The target is an HPt domain-containing protein from Nautiliaceae.

Target sequence: MGIQDYLYNEFDSNIIEEFLMMLDIMEDNLDLTIERLYTNYDEAVNDLFRMFHNLKSATAYLKIDRIKNFAHFVEDVLDKAREKHDVKEDLIDWLFKVADQFHEWYGNIDRNEELAPLHPDIFKVPKL

Starting nanobody, numbered sequentially along the chain: EVQLVESGGGVVQPGGSLRLSCAASGFIDIFDIFSWVRQAPGKGPEWVSSIIPLGSFRLYADSVKGRFTISRDNSKNTLYLQMNSLRPEDTALYYCARDRGSKEPFDFDYSSQGTLVTVSS

Here is the predicted structure of the unmutated complex.
Amino acid sequence: MGIQDYLYNEFDSNIIEEFLMMLDIMEDNLDLTIERLYTNYDEAVNDLFRMFHNLKSATAYLKIDRIKNFAHFVEDVLDKAREKHDVKEDLIDWLFKVADQFHEWYGNIDRNEELAPLHPDIFKVPKL
Amino acid sequence: EVQLVESGGGVVQPGGSLRLSCAASGFIDIFDIFSWVRQAPGKGPEWVSSIIPLGSFRLYADSVKGRFTISRDNSKNTLYLQMNSLRPEDTALYYCARDRGSKEPFDFDYSSQGTLVTVSS
Repeated sequence: MGIQDYLYNEFDSNIIEEFLMMLDIMEDNLDLTIERLYTNYDEAVNDLFRMFHNLKSATAYLKIDRIKNFAHFVEDVLDKAREKHDVKEDLIDWLFKVADQFHEWYGNIDRNEELAPLHPDIFKVPKL
Repeated sequence: EVQLVESGGGVVQPGGSLRLSCAASGFIDIFDIFSWVRQAPGKGPEWVSSIIPLGSFRLYADSVKGRFTISRDNSKNTLYLQMNSLRPEDTALYYCARDRGSKEPFDFDYSSQGTLVTVSS
């Protein structure tokens, strides 16, 4: 059963449409926000943290546990990264792997597919 | 520092409507998640509704779905709760709260003092 089939079976259409809008906005902006780490680290890292915090909160409500747990894990790394004030290449590299995972799941949801498995490289947390 | 000030409470008959407002001031981030919480006499706090700014994602407790609507005016830093088809069991102290931005969901760091809503004939 695809993710949209699950959502429409369990939730009202209004909440699903808002969730899909959240995903669209994140899809459009995630890579650009990661790139802003080079030019405005403090603002960009905080924006990234809050994006994943928002994603975690929405997917917790919708009981999409795989995305919720992923967002929580990314949020934990970003919380530590907010305590730093300069960009590290390891963090940037890792965040683009995070973005690749999100893009894959975005495509799965858009096509009403089951979510792809989490890439194990996500667990190779950058040194900060 | 953040300060939240709510208004709009009162006494209303069953089936009536009220609109609550919560003005936020201080260091407000456009990604801050805001919630309405209520506490009926002799009971613990009950989450009512939240608005997640990414995608303007609106969440409701089952007890209020279809009757209550949360909204936010970013230009005024004001949160609203439109309450329709009110029932006696909606009687409570209503307050707004900001998500702490911690790892824990629905963990609040600032809240307003509360405005009383009484639904009785």

Every structure and effect on binding here is computed, not measured.

## Step 1: Positions 53 and 57

Binder Pro53 grazes target Asn54, while binder Phe57 rests against the target's Ile15, Glu18, Phe19, Met22, Ala58 and Leu62. What does Pro53→Met/Phe57→Ile do?

Result: The modelled interaction gets weaker, and the starting design remains the parent. No reliable pose emerges to explain why.

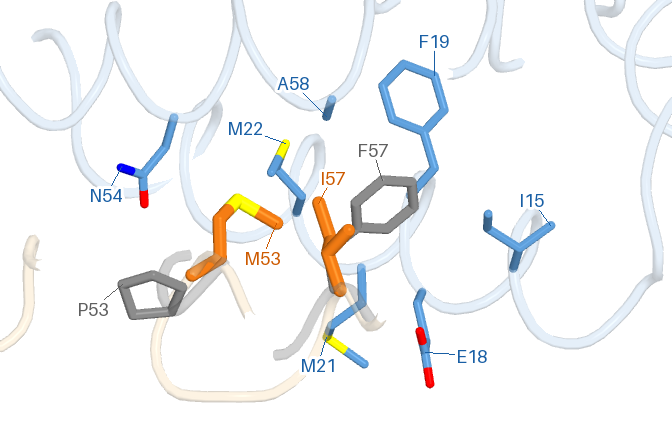
Pro53→Met/Phe57→Ile on the parent's pose, with old side chains gray, new ones orange, and target residues, including Phe19 and Asn54, blue. Each close-up shows one of several predicted models, with close polar atoms joined by dashes; only those that persist from model to model count as bonds in the text.

## Step 2: Position 52

Binder Ile52 lies against target Asn54, Ser57 and Ala58. How does Ile52→Thr fare?

Result: The variant is expected to be a weaker binder, and its placement is uncertain. Smaller, polar threonine probably fills this spot less well.

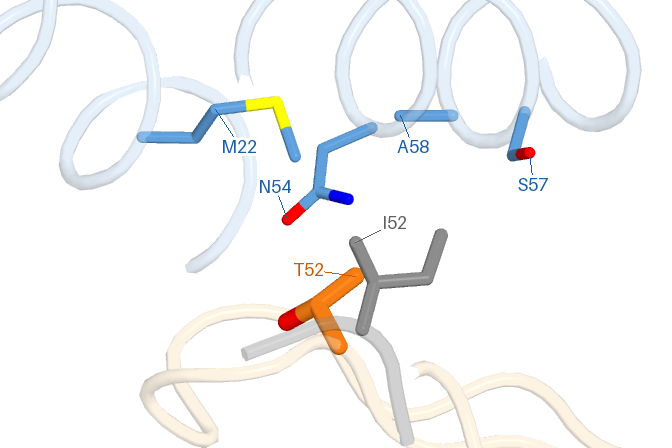
Ile52→Thr on the parent's pose, near target Asn54, Ser57 and Ala58.

## Step 3: Position 57

Binder Phe57 occupies the largely hydrophobic patch around target Phe19. What follows from Phe57→Leu?

Result: The modelled interaction gets much stronger, and this becomes the parent. Leucine keeps target Ile15, Glu18, Phe19 and Ala58 but leaves Met22 and Leu62. Binder Pro105 gains target Ser57, while some other contacts lapse. A smaller hydrophobe may seat more comfortably, though the contacts alone do not explain the gain.

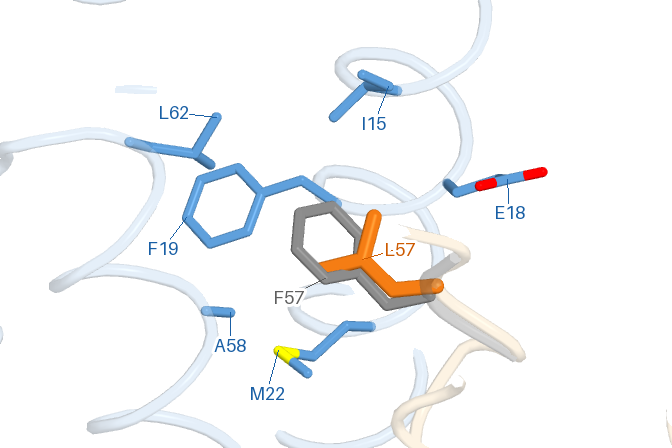
Phe57→Leu among target Ile15, Glu18, Phe19 and Ala58.

## Step 4: Positions 29 and 54

Binder Asp29 forms a salt bridge with target Arg50 and a hydrogen bond with Asn46. Binder Leu54 nestles among target Met22, Ile25, Met26 and Asn54. What about Asp29→Leu/Leu54→Val?

Result: A much weaker binder is expected, with no dependable pose. The lost charge, the shorter hydrophobe or both could be responsible.

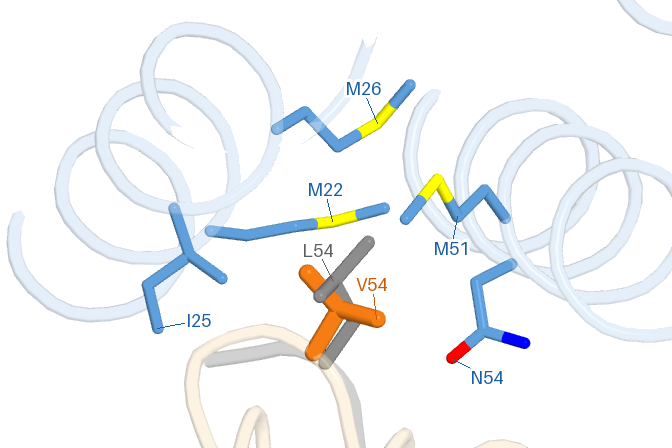
Leu54→Val beside target Met22, Ile25 and Met26.

## Step 5: Position 99

Binder Asp99 hydrogen-bonds to target His53. What happens when Asp99→Lys reverses its charge?

Result: The modelled interaction gets far weaker, and the binder cannot be placed reliably. Lysine cannot accept a hydrogen bond from histidine, which may be the cause.

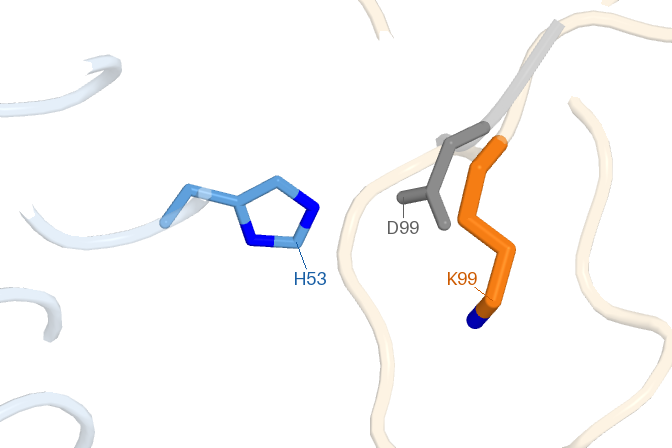
Asp99→Lys on the parent's pose, beside target His53.

## Step 6: Positions 31 and 57

Binder Phe31 contacts target Asp47, Arg50 and Met51, with a backbone hydrogen bond to Asn54. Binder Leu57 sits by target Phe19. Where does Phe31→Tyr/Leu57→Gly lead?

Result: The design is expected to bind much more weakly, and its pose is unresolved. Glycine plausibly leaves the hydrophobic patch unfilled, though neither mutation is tested alone.

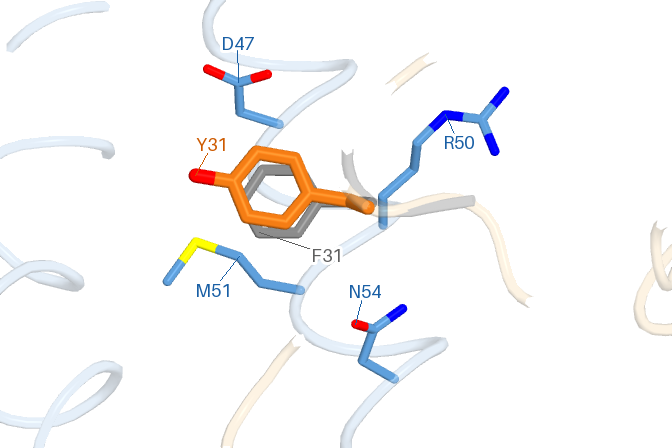
Phe31→Tyr on the parent's pose, near target Asp47, Arg50 and Met51.

## Step 7: Positions 57 and 102

Binder Leu57 covers that same patch, while binder Ser102 brushes target His53 and Glu75. What comes of Leu57→Arg/Ser102→Trp?

Result: The modelled interaction weakens greatly. The binder docks differently, its Arg57 pairing with target Asp24 and its Trp102 meeting target Glu18, Ser57, Ala58 and Tyr61. A charge at binder position 57 probably suits the original patch poorly.

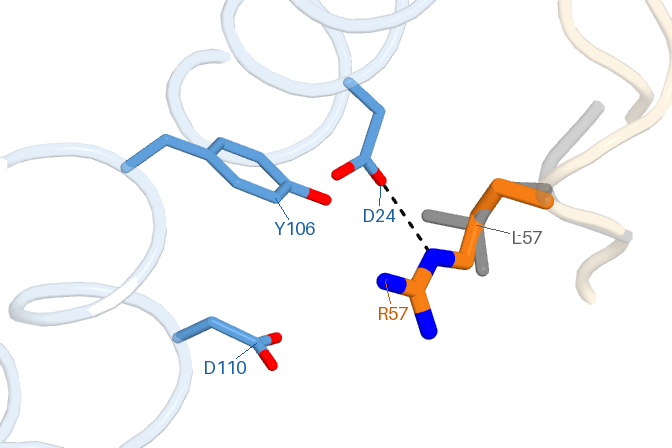
Leu57→Arg near target Asp24, Tyr106 and Asp110, with the parent laid onto the variant's pose.

## Step 8: Positions 55 and 99

Binder Gly55 skims target Glu18, Met21, Met22 and Ile25, and binder Asp99 bonds to target His53. How does Gly55→Trp/Asp99→Ser compare?

Result: Predicted binding is much weaker, without a trustworthy pose. Crowding by tryptophan and loss of the aspartate's hydrogen bond are both plausible causes.

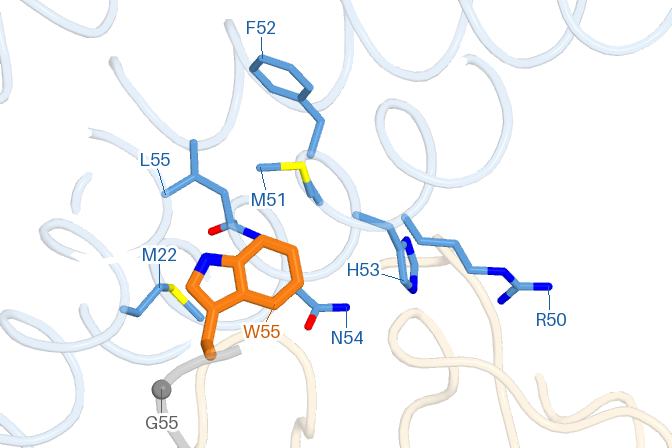
Gly55→Trp on the parent's pose, with target Met22, Met51 and Asn54.

## Step 9: Positions 31 and 56

Binder Phe31 lies against target Asp47, Arg50 and Met51, and binder Ser56 just reaches target Glu18. What does Phe31→Tyr/Ser56→Gly bring?

Result: A stronger binder is expected, and both mutations carry forward. Tyrosine keeps phenylalanine's contacts, while binder Leu57 trades target Ile15 for Met22. The hydroxyl may suit its charged neighbours, or glycine may relax the loop.

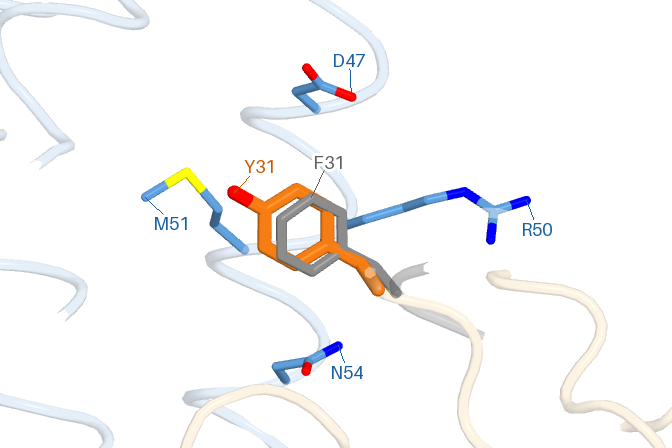
Phe31→Tyr beside target Asp47, Arg50, Met51 and Asn54.

## Step 10: Positions 54 and 55

Binder Leu54 touches target Met22, Ile25, Met26, Met51 and Asn54, while the adjacent Gly55 skims the surface. What is the effect of Leu54→Ile/Gly55→Glu?

Result: The modelled interaction gets weaker. Glutamate settles against target Met21 and Ile25, but isoleucine only grazes Ile25. Losing leucine's packing likely outweighs the new contacts.

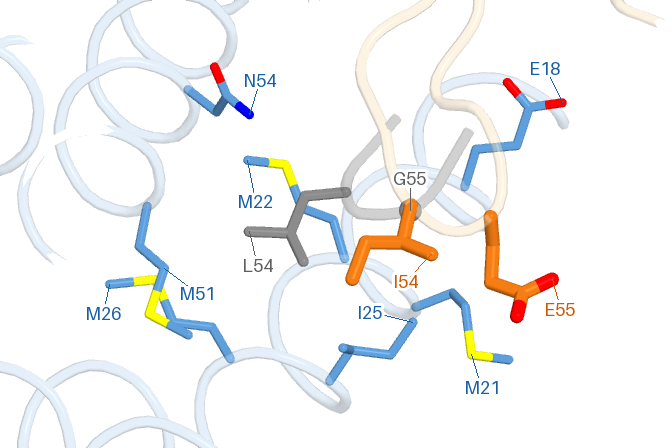
Leu54→Ile/Gly55→Glu near target Met21, Met22 and Ile25.

## Step 11: Position 55

Binder Gly55 makes only glancing contact around target Met22. What does Gly55→Trp do alone?

Result: This is expected to be a far weaker binder. Tryptophan reaches target Met22, Ile25 and Asn54, but binder Leu54 loses target Met22, Met26 and its backbone hydrogen bond to Asn54. The large ring appears to displace its neighbour.

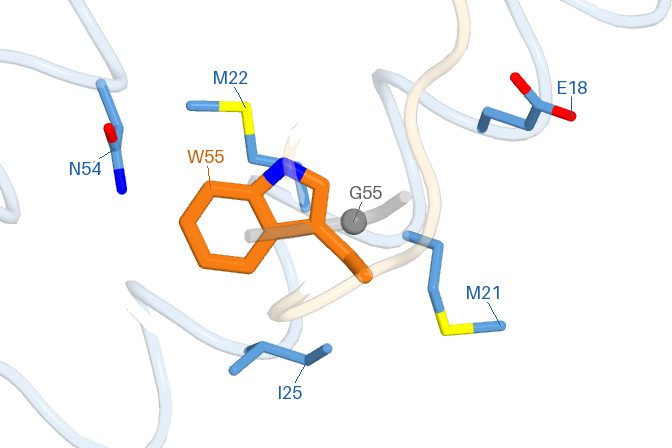
Gly55→Trp beside target Met22, Ile25 and Asn54.

## Step 12: Positions 53 and 58

Binder Pro53 grazes target Asn54, and binder Arg58 holds target Glu18 through a salt bridge and a backbone hydrogen bond. How does Pro53→Leu/Arg58→Thr turn out?

Result: The modelled interaction gets stronger, giving a new parent. Threonine keeps the backbone bond and replaces the salt bridge with a hydrogen bond. Leucine finds no lasting contact, and a few contacts elsewhere disappear. A compact polar partner for Glu18 or a reshaped loop might explain the gain.

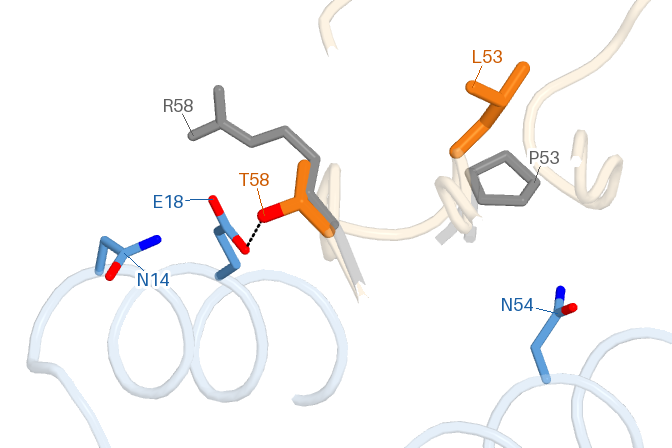
Pro53→Leu/Arg58→Thr with target Asn14, Glu18 and Asn54.

## Step 13: Position 31

Binder Tyr31 spans target Asp47, Arg50 and Met51. What happens with Tyr31→Ala?

Result: Predicted binding becomes much weaker. Alanine retains target Arg50 and the backbone bond to Asn54 but loses Asp47 and Met51, and binder Arg100 now sits near the like-charged Arg50. The ring's broad packing seems important.

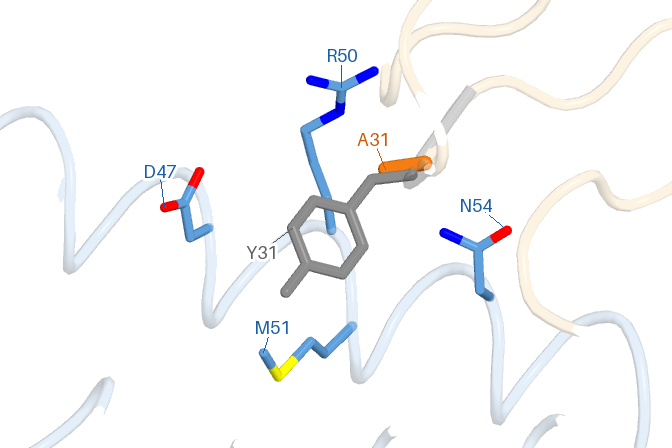
Tyr31→Ala beside target Asp47, Arg50 and Met51.

## Step 14: Positions 31 and 57

Binder Tyr31 covers the surface around target Arg50, and binder Leu57 meets target Glu18, Phe19, Met22 and Ala58. What about Tyr31→Glu/Leu57→Phe?

Result: A far weaker binder is expected, with no convincing pose. Phenylalanine reverses step 3, and glutamate, besides lacking a ring, may repel target Asp47.

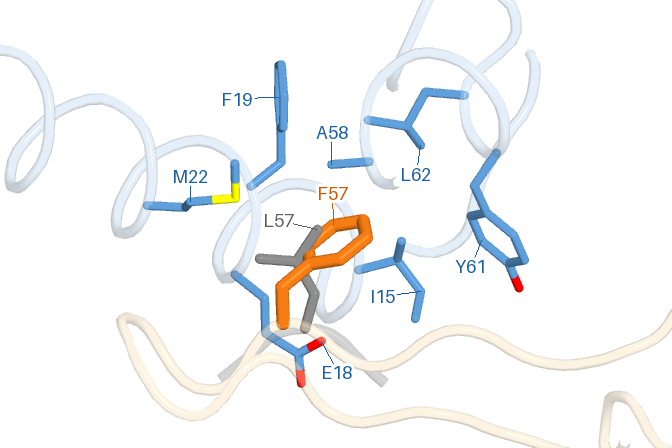
Leu57→Phe among target Glu18, Phe19, Met22 and Ala58.

## Step 15: Positions 33 and 56

Binder Ile33 leans on target Asn54, and binder Gly56 brushes target Glu18. Which way does Ile33→Leu/Gly56→Ser go?

Result: The modelled interaction weakens. Leucine only skims target His53, Asn54 and Ser57, binder Ile52 loses target Ser57, and binder Leu57 shifts from target Met22 back to Ile15. Either mutation could loosen the fit.

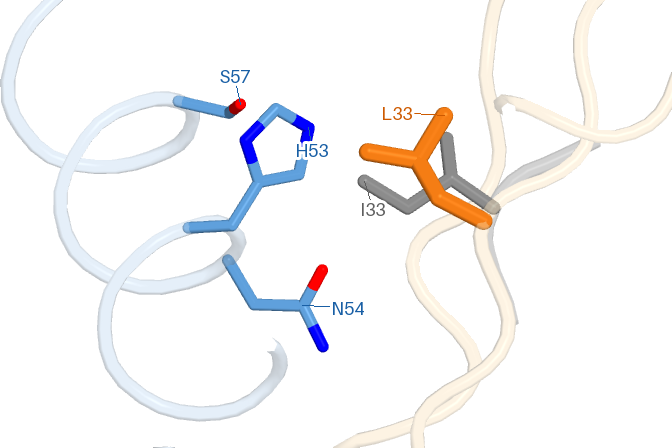
Ile33→Leu near target His53, Asn54 and Ser57.

## Step 16: Positions 56 and 102

Binder Gly56 lightly touches target Glu18, as binder Ser102 does target His53 and Glu75. What does Gly56→Leu/Ser102→Trp change?

Result: The variant is expected to bind much more weakly. Neither new side chain makes firm contact, and binder Leu54 and Leu57 lose target Met26 and Met22, respectively. The bulk seems to disturb existing packing.

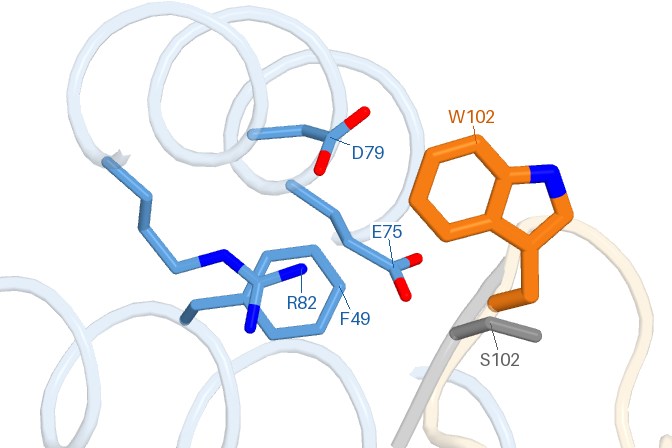
Ser102→Trp near target Phe49, Glu75, Asp79 and Arg82.

## Step 17: Positions 59 and 101

Binder Leu59 rests on target Tyr61, and binder Gly101 grazes target Phe49, His53 and Arg82. How does Leu59→Trp/Gly101→Glu fare?

Result: The modelled interaction gets much weaker. Tryptophan keeps Tyr61, and glutamate gains a salt bridge to target Arg50. However, binder Ile33, Ile52 and Leu54 lose target Asn54, Ser57 and Met26, respectively, which probably costs more than the bridge repays.

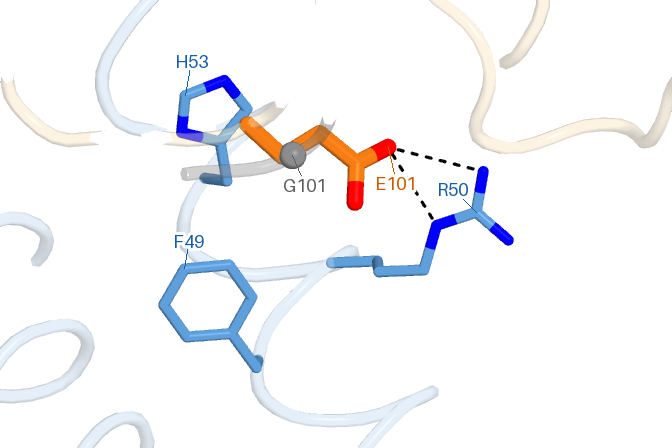
Gly101→Glu beside target Phe49, Arg50 and His53.

## What this target wants

The best design comes from step 12 and is expected to be a much stronger binder than the start. It carries Phe31→Tyr/Pro53→Leu/Ser56→Gly/Phe57→Leu/Arg58→Thr.

Final sequence: EVQLVESGGGVVQPGGSLRLSCAASGFIDIYDIFSWVRQAPGKGPEWVSSIILLGGLTLYADSVKGRFTISRDNSKNTLYLQMNSLRPEDTALYYCARDRGSKEPFDFDYSSQGTLVTVSS

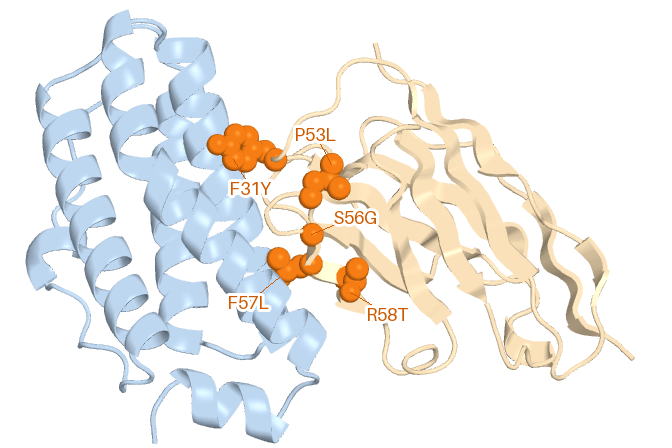
The final complex, with the target pale blue, the binder pale orange and the mutated side chains as orange spheres.

The predictions favor medium-sized hydrophobic side chains on the binder: Leu57 against target Phe19, Met22 and Ala58, Leu54 against target Met22, Ile25 and Met26, and Ile33 and Ile52 around target Asn54. They also favor an aromatic ring at binder position 31, across target Asp47, Arg50 and Met51.

Polar partners complete the modelled interface. Binder Asp29 and Asp32 pair with target Arg50, binder Asp99 with target His53, binder Thr58 with target Glu18, and binder Lys103 with target Asp76 and Asp79.

On the binder, single mutations argue against threonine at 52, tryptophan at 55, phenylalanine at 57, alanine at 31 and lysine at 99. Paired mutations suggest, less firmly, keeping glycine at 56 and avoiding bulk at 102. Above all, the predictions favor preserving the central packing over adding contacts that disturb it.